Side-chain changes in a minibinder against an anti-sigma factor antagonist

The binder covered a mostly helical surface of an anti-sigma factor antagonist from an Acidobacteriota bacterium, where leucines and isoleucines lie among charged side chains and short stretches of loop. Every structure here is a computed model, and every binding outcome is a prediction rather than a measurement.

Target sequence: MGSQTMPLEITQRETNGIYLLALKGRLVLGQENGGLLAMTDNLLASGATRIVINLEQVNYVDSAGLGALIEIHRKTKAKGGGLKLCNLGPNLRRALEIARLLPIFETCPTETAAVASF

Starting binder, 91 residues: PSEEEREVVERELRFVMLLLEMLVENPKVYSEEKRSEIVSEQIEKLEYLLGKIESERRREIVRRIIEALRGFREDPERSIRIIEREIGKLN

In silico complex, binder last:
């Protein structure tokens, strides 16, 4: 049985001009952050301004992962839209609190709530 | 000193810089007392990082960033410029 570094899997969906990115795995330094940042840059370049990131299946985040969320927040805000986070588990919510970032991010309990709040 | 060490150090320092930028960009979210608390926490975190760095050159970069953080309250934009410059020296 092979043991692999778990890449970050990103599933993209769209509803009413809002892009939903469901993340699965680890949001950490390396290709994992690069894939997310590249995808969001492409979305913003194509005219997207409203992004929801679903964190339900994110099991670990490091400082680079938090930095990626900050960058996406700043870029969407600069385009006149916004970033919303949803399905934060207690551990990830605590990580944001400890990092002092929770007040910056708009958080919603579900994807449906996040979409509705736009 | 290894490339892995450089990547870890750069990651942590860039996070500090981004957090400081968020403090500046969001003045109504963070009171002055909260900003001071956050900066103190970052200094403590960087002091722990300093103890793990093998490269003397990288340690000196981190020390200069700690000094810049100590001046953040008086001149936040200058502190951020210094930190960005020091991070650039990692390559």
């Amino acid at each position: 049985m092979g043991s692999q570094t778990m890449p970050l899997e990103i599933t993209q969906r769209e509803t009413n001009g809002i892009y939903l990115l469901a993340l699965k795995g680890r949001l950490v330094l390396g290709q994992e952050n690069g894939g997310l940042l590249a995808m969001t840059d492409n979305l913003l370049a194509s005219g997207a301004t409203r992004i929801v990131i679903n964190l339900e299946q994110v099991n670990y985040v490091d400082s680079a992962g938090l930095g990626a969320l900050i960058e996406i927040h700043r870029k969407t805000k600069a385009k006149g839209g916004g970033l919303k986070l949803c399905n934060l588990g207690p551990n990830l919510r605590r990580a944001l609190e400890i990092a002092r970032l929770l007040p910056i991010f708009e958080t919603c309990p579900t994807e449906t709530a996040a979409v509705a709040s736009f | 000193p290894s490339e892995e060490e450089r990547e870890v150090v750069e990651r942590e320092l860039r996070f500090v810089m981004l957090l400081l930028e968020m403090l500046v960009e969001n003045p109504k979210v963070y009171s002055e007392e909260k900003r001071s608390e956050i900066v103190s926490e970052q200094i403590e975190k960087l002091e722990y990082l300093l103890g793990k760095i093998e490269s003397e050159r990288r340690r000196e970069i981190v020390r200069r960033i700690i000094e810049a953080l100590r001046g953040f309250r008086e001149d936040p934009e200058r502190s951020i410029r210094i930190i960005e410059r020091e991070i650039g020296k990692l390559n």

The binder's first helix ran from target Leu29 and Asp62, past Leu66 and Ile70, to Arg74. The following loop met target Pro103 and Ile104, and the second helix faced target Arg100. Each candidate was built on and compared with the current lead, initially this starting design.

The R58Y candidate's affinity for the target was estimated to be higher than that of the starting design. Neither arginine nor tyrosine at this third-helix position made steady contact with the target. Elsewhere, binder Arg11 lost a hydrogen bond to target Ser63, and binder Leu18 lost contact with target Glu71. These shifts did not explain the gain. The candidate became the current lead.

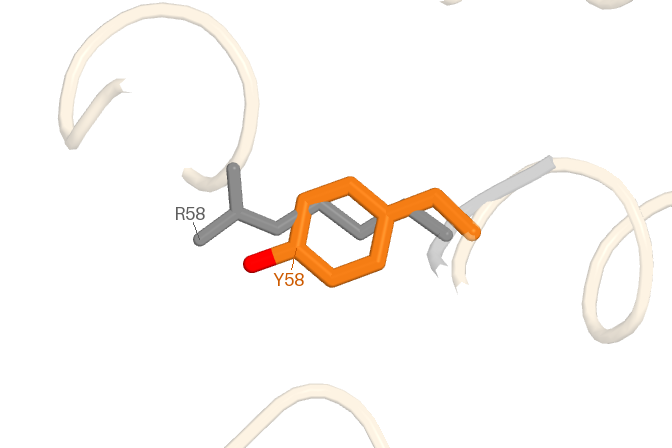
R58Y, with no target residue near enough to draw; close-ups show the old side chain in gray, the new one in orange and target residues in blue. Here and below, any dashes link polar atoms that lie close in one sampled model; the description keeps to bonds found in a majority of the models.

On a quick pass, V8I seemed neutral for predicted binding. The extra carbon in the first helix found no lasting partner on the target, just as valine had found none. Val8 stayed.

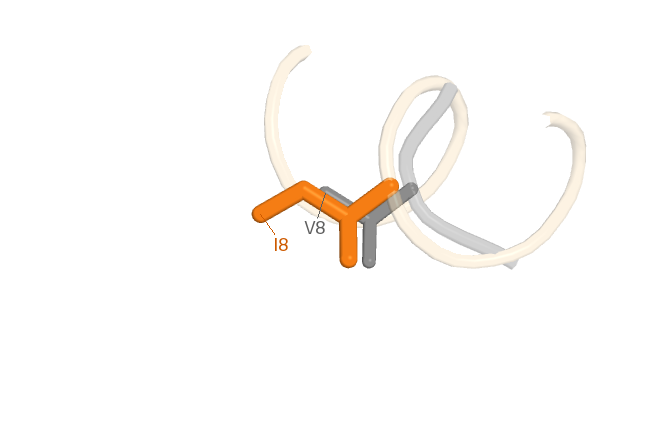
V8I, with no target residue close enough to show.

Applied to this binder, E25D+Y30F was predicted to be highly detrimental to binding. Asp25, in the first helix, kept the salt bridge to target Arg74. In the loop, Phe30 still lay against target Ile104 but lacked the hydroxyl of tyrosine, and the hydrogen bond to the backbone of target Arg100 disappeared. That was a plausible cost, though this candidate could not separate the two changes. Both were dropped.

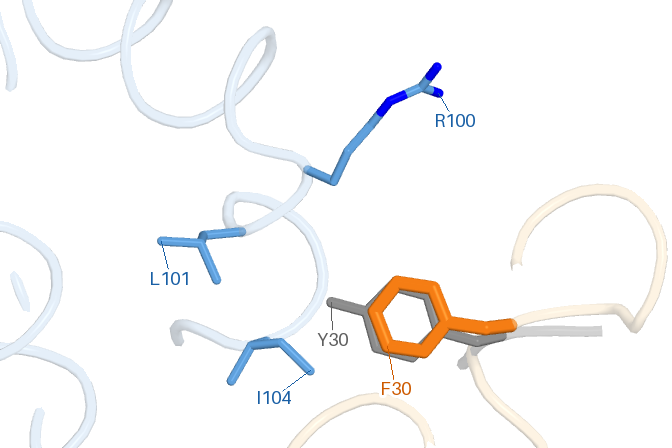
Y30F beside target Arg100, Leu101 and Ile104.

With L19F, estimated affinity fell far below that of the current lead. Leu19, in the first helix, had only grazed target Ala99 and Leu101, whereas phenylalanine pressed against Arg100 and Leu101. Binder Phe15, Leu18 and Glu25 also gained contacts, while Met22 lost its contact with target Arg74. The ring may have crowded the site, but the added contacts gave no clear reason for the loss. Leu19 stayed.

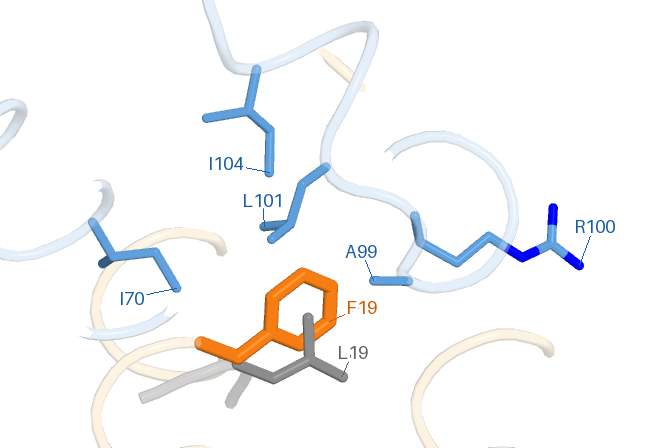
L19F among target Ile70, Ala99, Arg100, Leu101 and Ile104.

A first look at L18F suggested that it badly hurt predicted binding. Leu18 had rested on target Gly67, where the absence of a side chain lets a neighboring helix come close. Phenylalanine only brushed Gly67, Ile70 and Arg74, and binder Glu21 stopped packing against target Arg74. The rigid ring probably fitted this shallow spot poorly, and it was set aside.

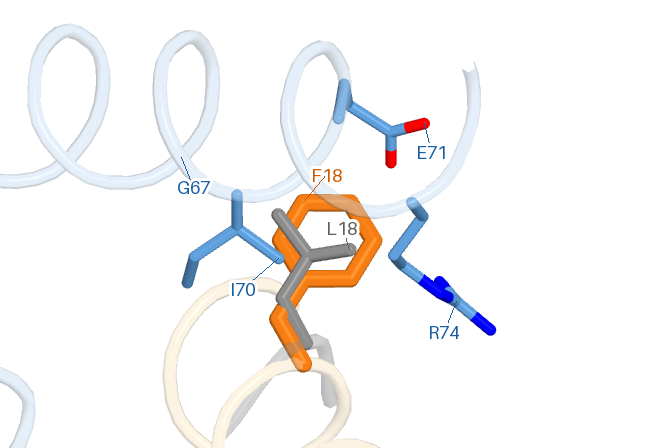
L18F facing target Gly67, Ile70, Glu71 and Arg74.

E7R+E12D was predicted to benefit binding. Early in the first helix, Glu7 had hardly reached target Leu29, but the longer arginine lay against it, presumably through the hydrocarbon part of its side chain. Asp12 touched target Ser63 as lightly as Glu12 had. The new contact offered a possible explanation, but neither change was tested alone. Both entered the current lead.

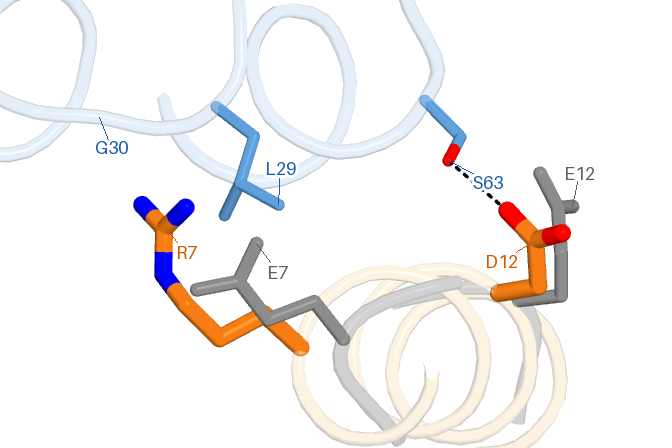
E7R+E12D near target Leu29, Gly30 and Ser63.

The affinity of D12R+F15Q was estimated to be much lower than that of the current lead. Arg12 made no steady contact. Phe15 had covered target Ser63, Leu66 and Leu101, while polar glutamine kept only Ser63. Binder Arg11 also lost its packing on target Leu29 and Ala64 and its salt bridge to Asp62, despite new contacts farther along the helix. Uncovering the target's leucines was a likely cost, although Arg12 may have contributed. Neither change was kept.

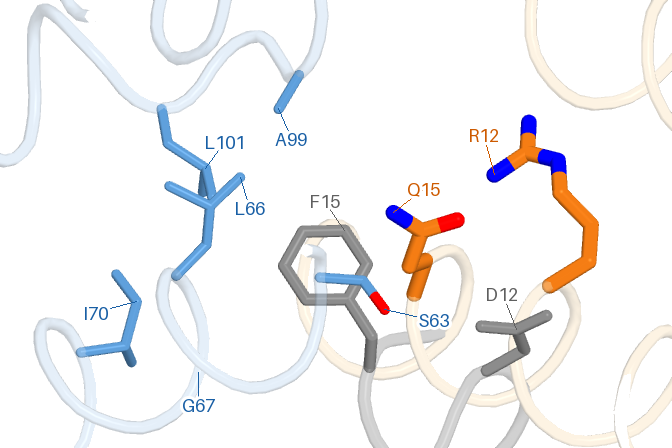
D12R+F15Q with target Ser63, Leu66, Gly67, Ile70, Ala99 and Leu101.

On a quick pass, E21I seemed to help predicted binding. Glu21, in the first helix, had both packed against target Arg74 and formed a salt bridge with it, and isoleucine retained just the packing. Binder Leu18 gained target Ile70, Met22 gained His73 and Tyr30 gained Pro103, while binder Asn26 and Tyr30 let go of target Ile104. With binder Glu25 already pairing with the charge of Arg74, a nonpolar neighbor for the arginine's stem may have been more useful than another acid. This became the current lead.

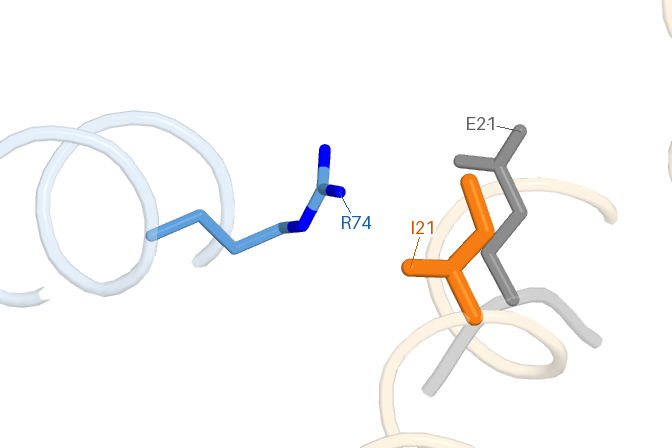
E21I beside target Arg74.

Applied alone to this binder, E25D was predicted to be detrimental. Glu25 had both a salt bridge and packing contact with target Arg74, and aspartate, one carbon shorter, kept only the salt bridge. Length therefore appeared to matter along with charge, and this change may have accounted for part of the earlier E25D+Y30F loss. Glu25 stayed.

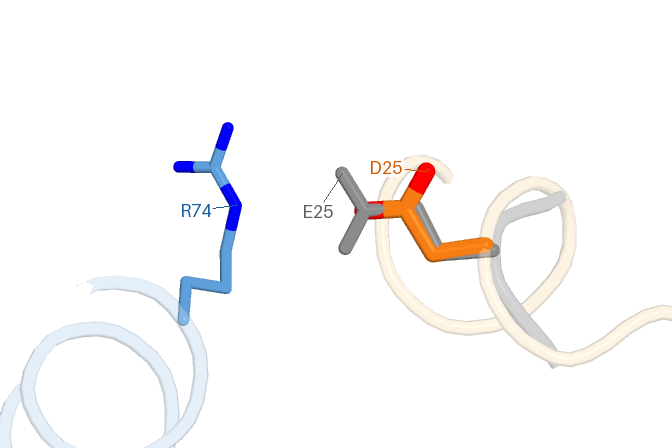
E25D beside target Arg74.

The E4M candidate's estimated affinity was close to that of the current lead. Near the start of the first helix, neither the acid nor the nonpolar methionine engaged the target steadily. The change was not adopted.

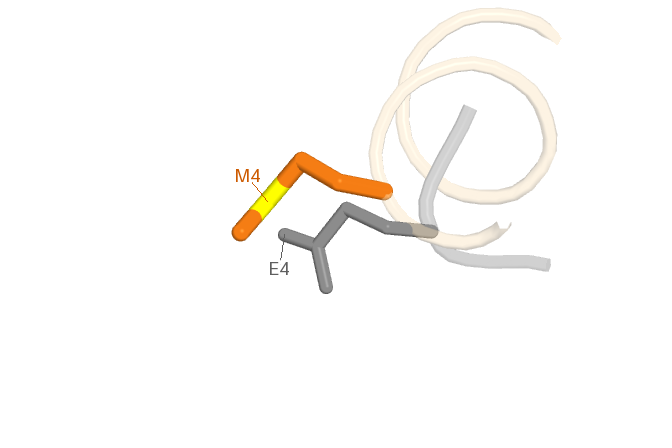
E4M, with no target residue in drawing range.

At first pass, R14K looked neutral for predicted binding. It preserved a positive charge in the first helix, and neither side chain held on to the target. Binder Asn26 and Tyr30 regained target Ile104, while Met22 lost His73 and Ile104 and Tyr30 lost Pro103. These exchanges brought no evident net benefit, and Arg14 stayed.

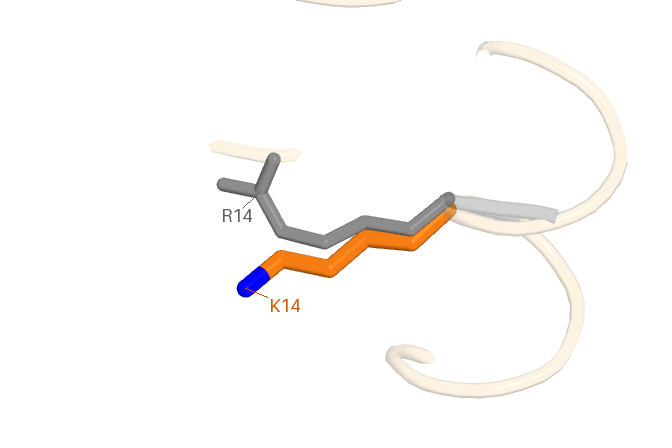
R14K, with no target residue near enough to appear.

K28E was predicted to be neutral for binding. The charge reversal fell at a loop position with no steady target contact before or after, which probably explained the indifference. Lys28 was retained.

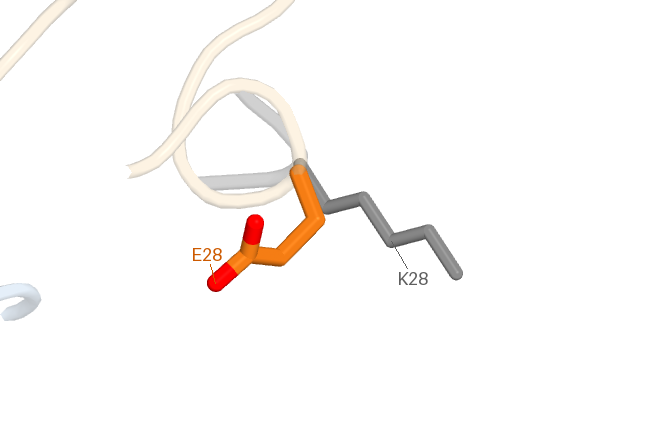
K28E, with no target residue close enough to draw.

For S31G, affinity was estimated to be about the same as that of the current lead. Neither residue at this loop position made lasting contact. Binder Asn26 and Tyr30 picked up target Ile104, while Met22 lost His73, Val29 lost Ile104 and Tyr30 lost Pro103. As with R14K, contacts around the loop appeared able to trade places at little cost. Ser31 stayed.

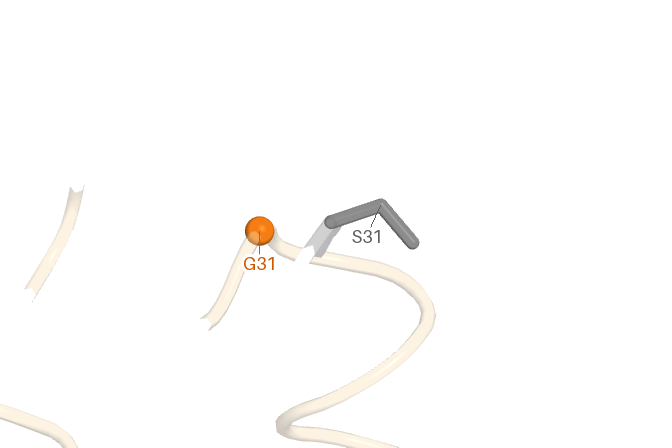
S31G, with no target residue within drawing distance.

On a quick pass, L18M+Y30H seemed to hurt predicted binding severely. Leu18 had sat against target Gly67, Ile70 and Glu71, but methionine kept only Ile70. The shorter His30 lost tyrosine's hydrogen bond to the backbone of target Arg100 and merely skimmed Arg100 and Pro103. Binder Ile21 also came away from target Arg74. Either change could have been responsible, and both were discarded.

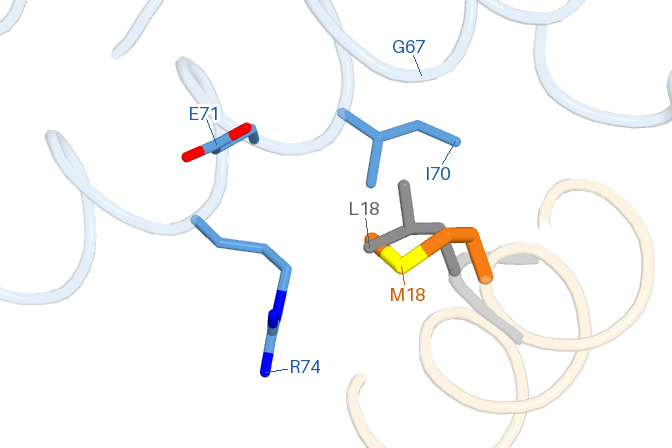
L18M, from the paired change, with target Gly67, Ile70, Glu71 and Arg74.

L18M by itself was predicted to be detrimental, though less so than the pair. Methionine again held target Ile70 and gave up Gly67 and Glu71. Taken with L18F, this suggested that the compact, branched shape of leucine mattered beyond its hydrophobicity. The milder loss also implied that Y30H had added a penalty of its own. Leu18 remained.

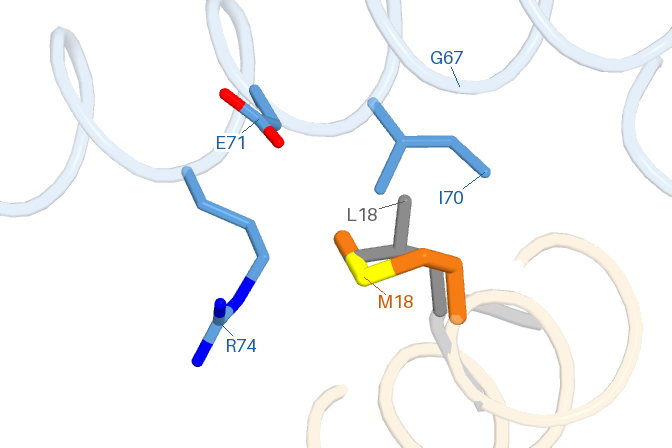
L18M alone, facing target Gly67, Ile70, Glu71 and Arg74.

The R11M+E25Q candidate's affinity was estimated to be far below that of the current lead. In the first helix, Met11 preserved the packing on target Leu29 and Ala64 and added Ser63, but could not form arginine's salt bridge to Asp62. Uncharged Gln25 lost both the salt bridge and close packing with target Arg74. Removing these charge pairs probably caused the drop, in unknown shares. Neither change was carried forward.

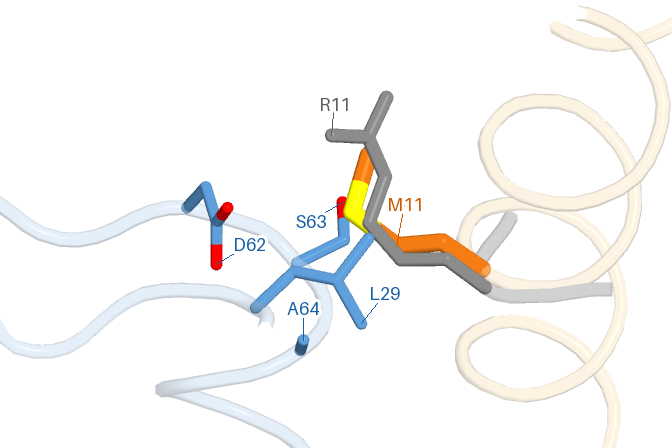
R11M among target Leu29, Asp62, Ser63 and Ala64.

A quick look at Q42N suggested no real effect on predicted binding. It shortened an amide side chain in the second helix, where neither version had a steady target partner. Gln42 stayed.

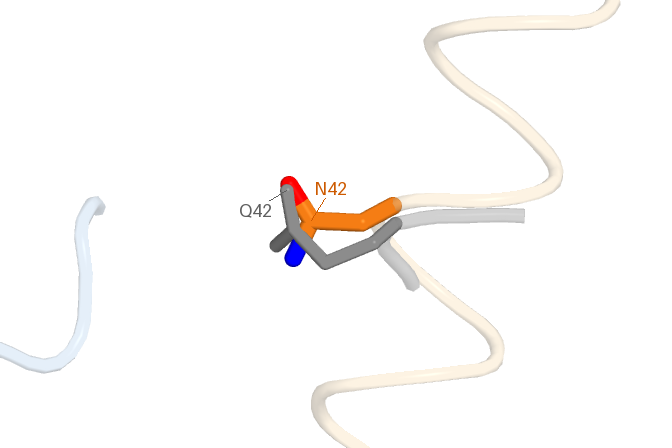
Q42N, with no target residue close enough to include.

Applied to this binder, E25K was predicted to be strongly detrimental. The model could not place this candidate on the target with confidence, so its contacts were unknown. Lysine replaced the acid that had paired with target Arg74, making charge repulsion a reasonable guess. Glu25 was kept.

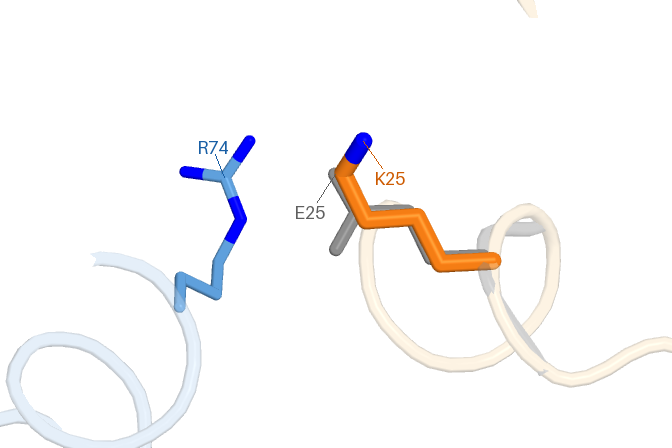
E25K, laid onto the earlier design's pose, beside target Arg74.

The best design overall carried E7R+E12D+E21I+R58Y. Its predicted binding was far better than that of the starting design, and its interface was modeled with confidence.

Final binder: PSEEERRVVERDLRFVMLLLIMLVENPKVYSEEKRSEIVSEQIEKLEYLLGKIESERYREIVRRIIEALRGFREDPERSIRIIEREIGKLN

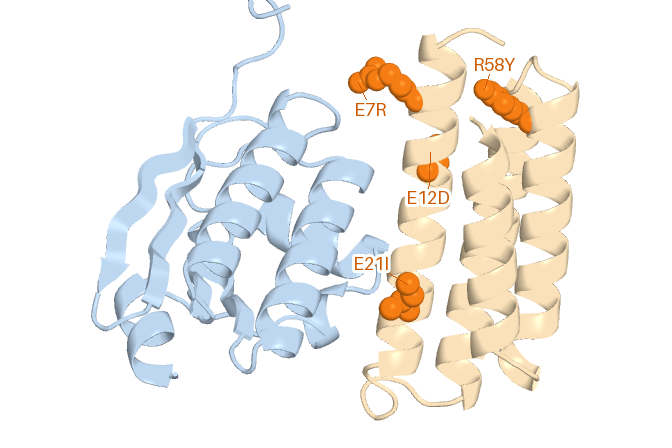
The final complex, with the target pale blue, the binder pale orange and side chains that differ from the start as orange spheres.

For this target, the predictions favored a helix with a closely fitted nonpolar middle and complementary charges on either side. The middle used binder Phe15 over target Leu66 and Leu101, Leu18 over Gly67, Ile70 and Glu71, Ile21 against Arg74, and Met22 against Ile70, His73, Arg74 and Ile104. On the flanks, binder Arg11 paired with target Asp62, binder Arg7 lay on target Leu29, and the long acid Glu25 paired with target Arg74. In the loop, binder Tyr30 reached the backbone of target Arg100. Support for positions 7, 11, 15 and 30 came only from paired changes. Met22 was never varied, nor were binder Val29 on target Pro103 and Ile104, or binder Glu37, Ile38 and Glu41 around target Arg100.

The predictions argued against phenylalanine at binder positions 18 and 19, methionine at 18, and a shorter acid or a positive charge at 25. They suggested caution about giving up the ring at 15, the charge at 11 or the tyrosine at 30. Changes without steady target contact were generally neutral, apart from the unexplained gain with Tyr58.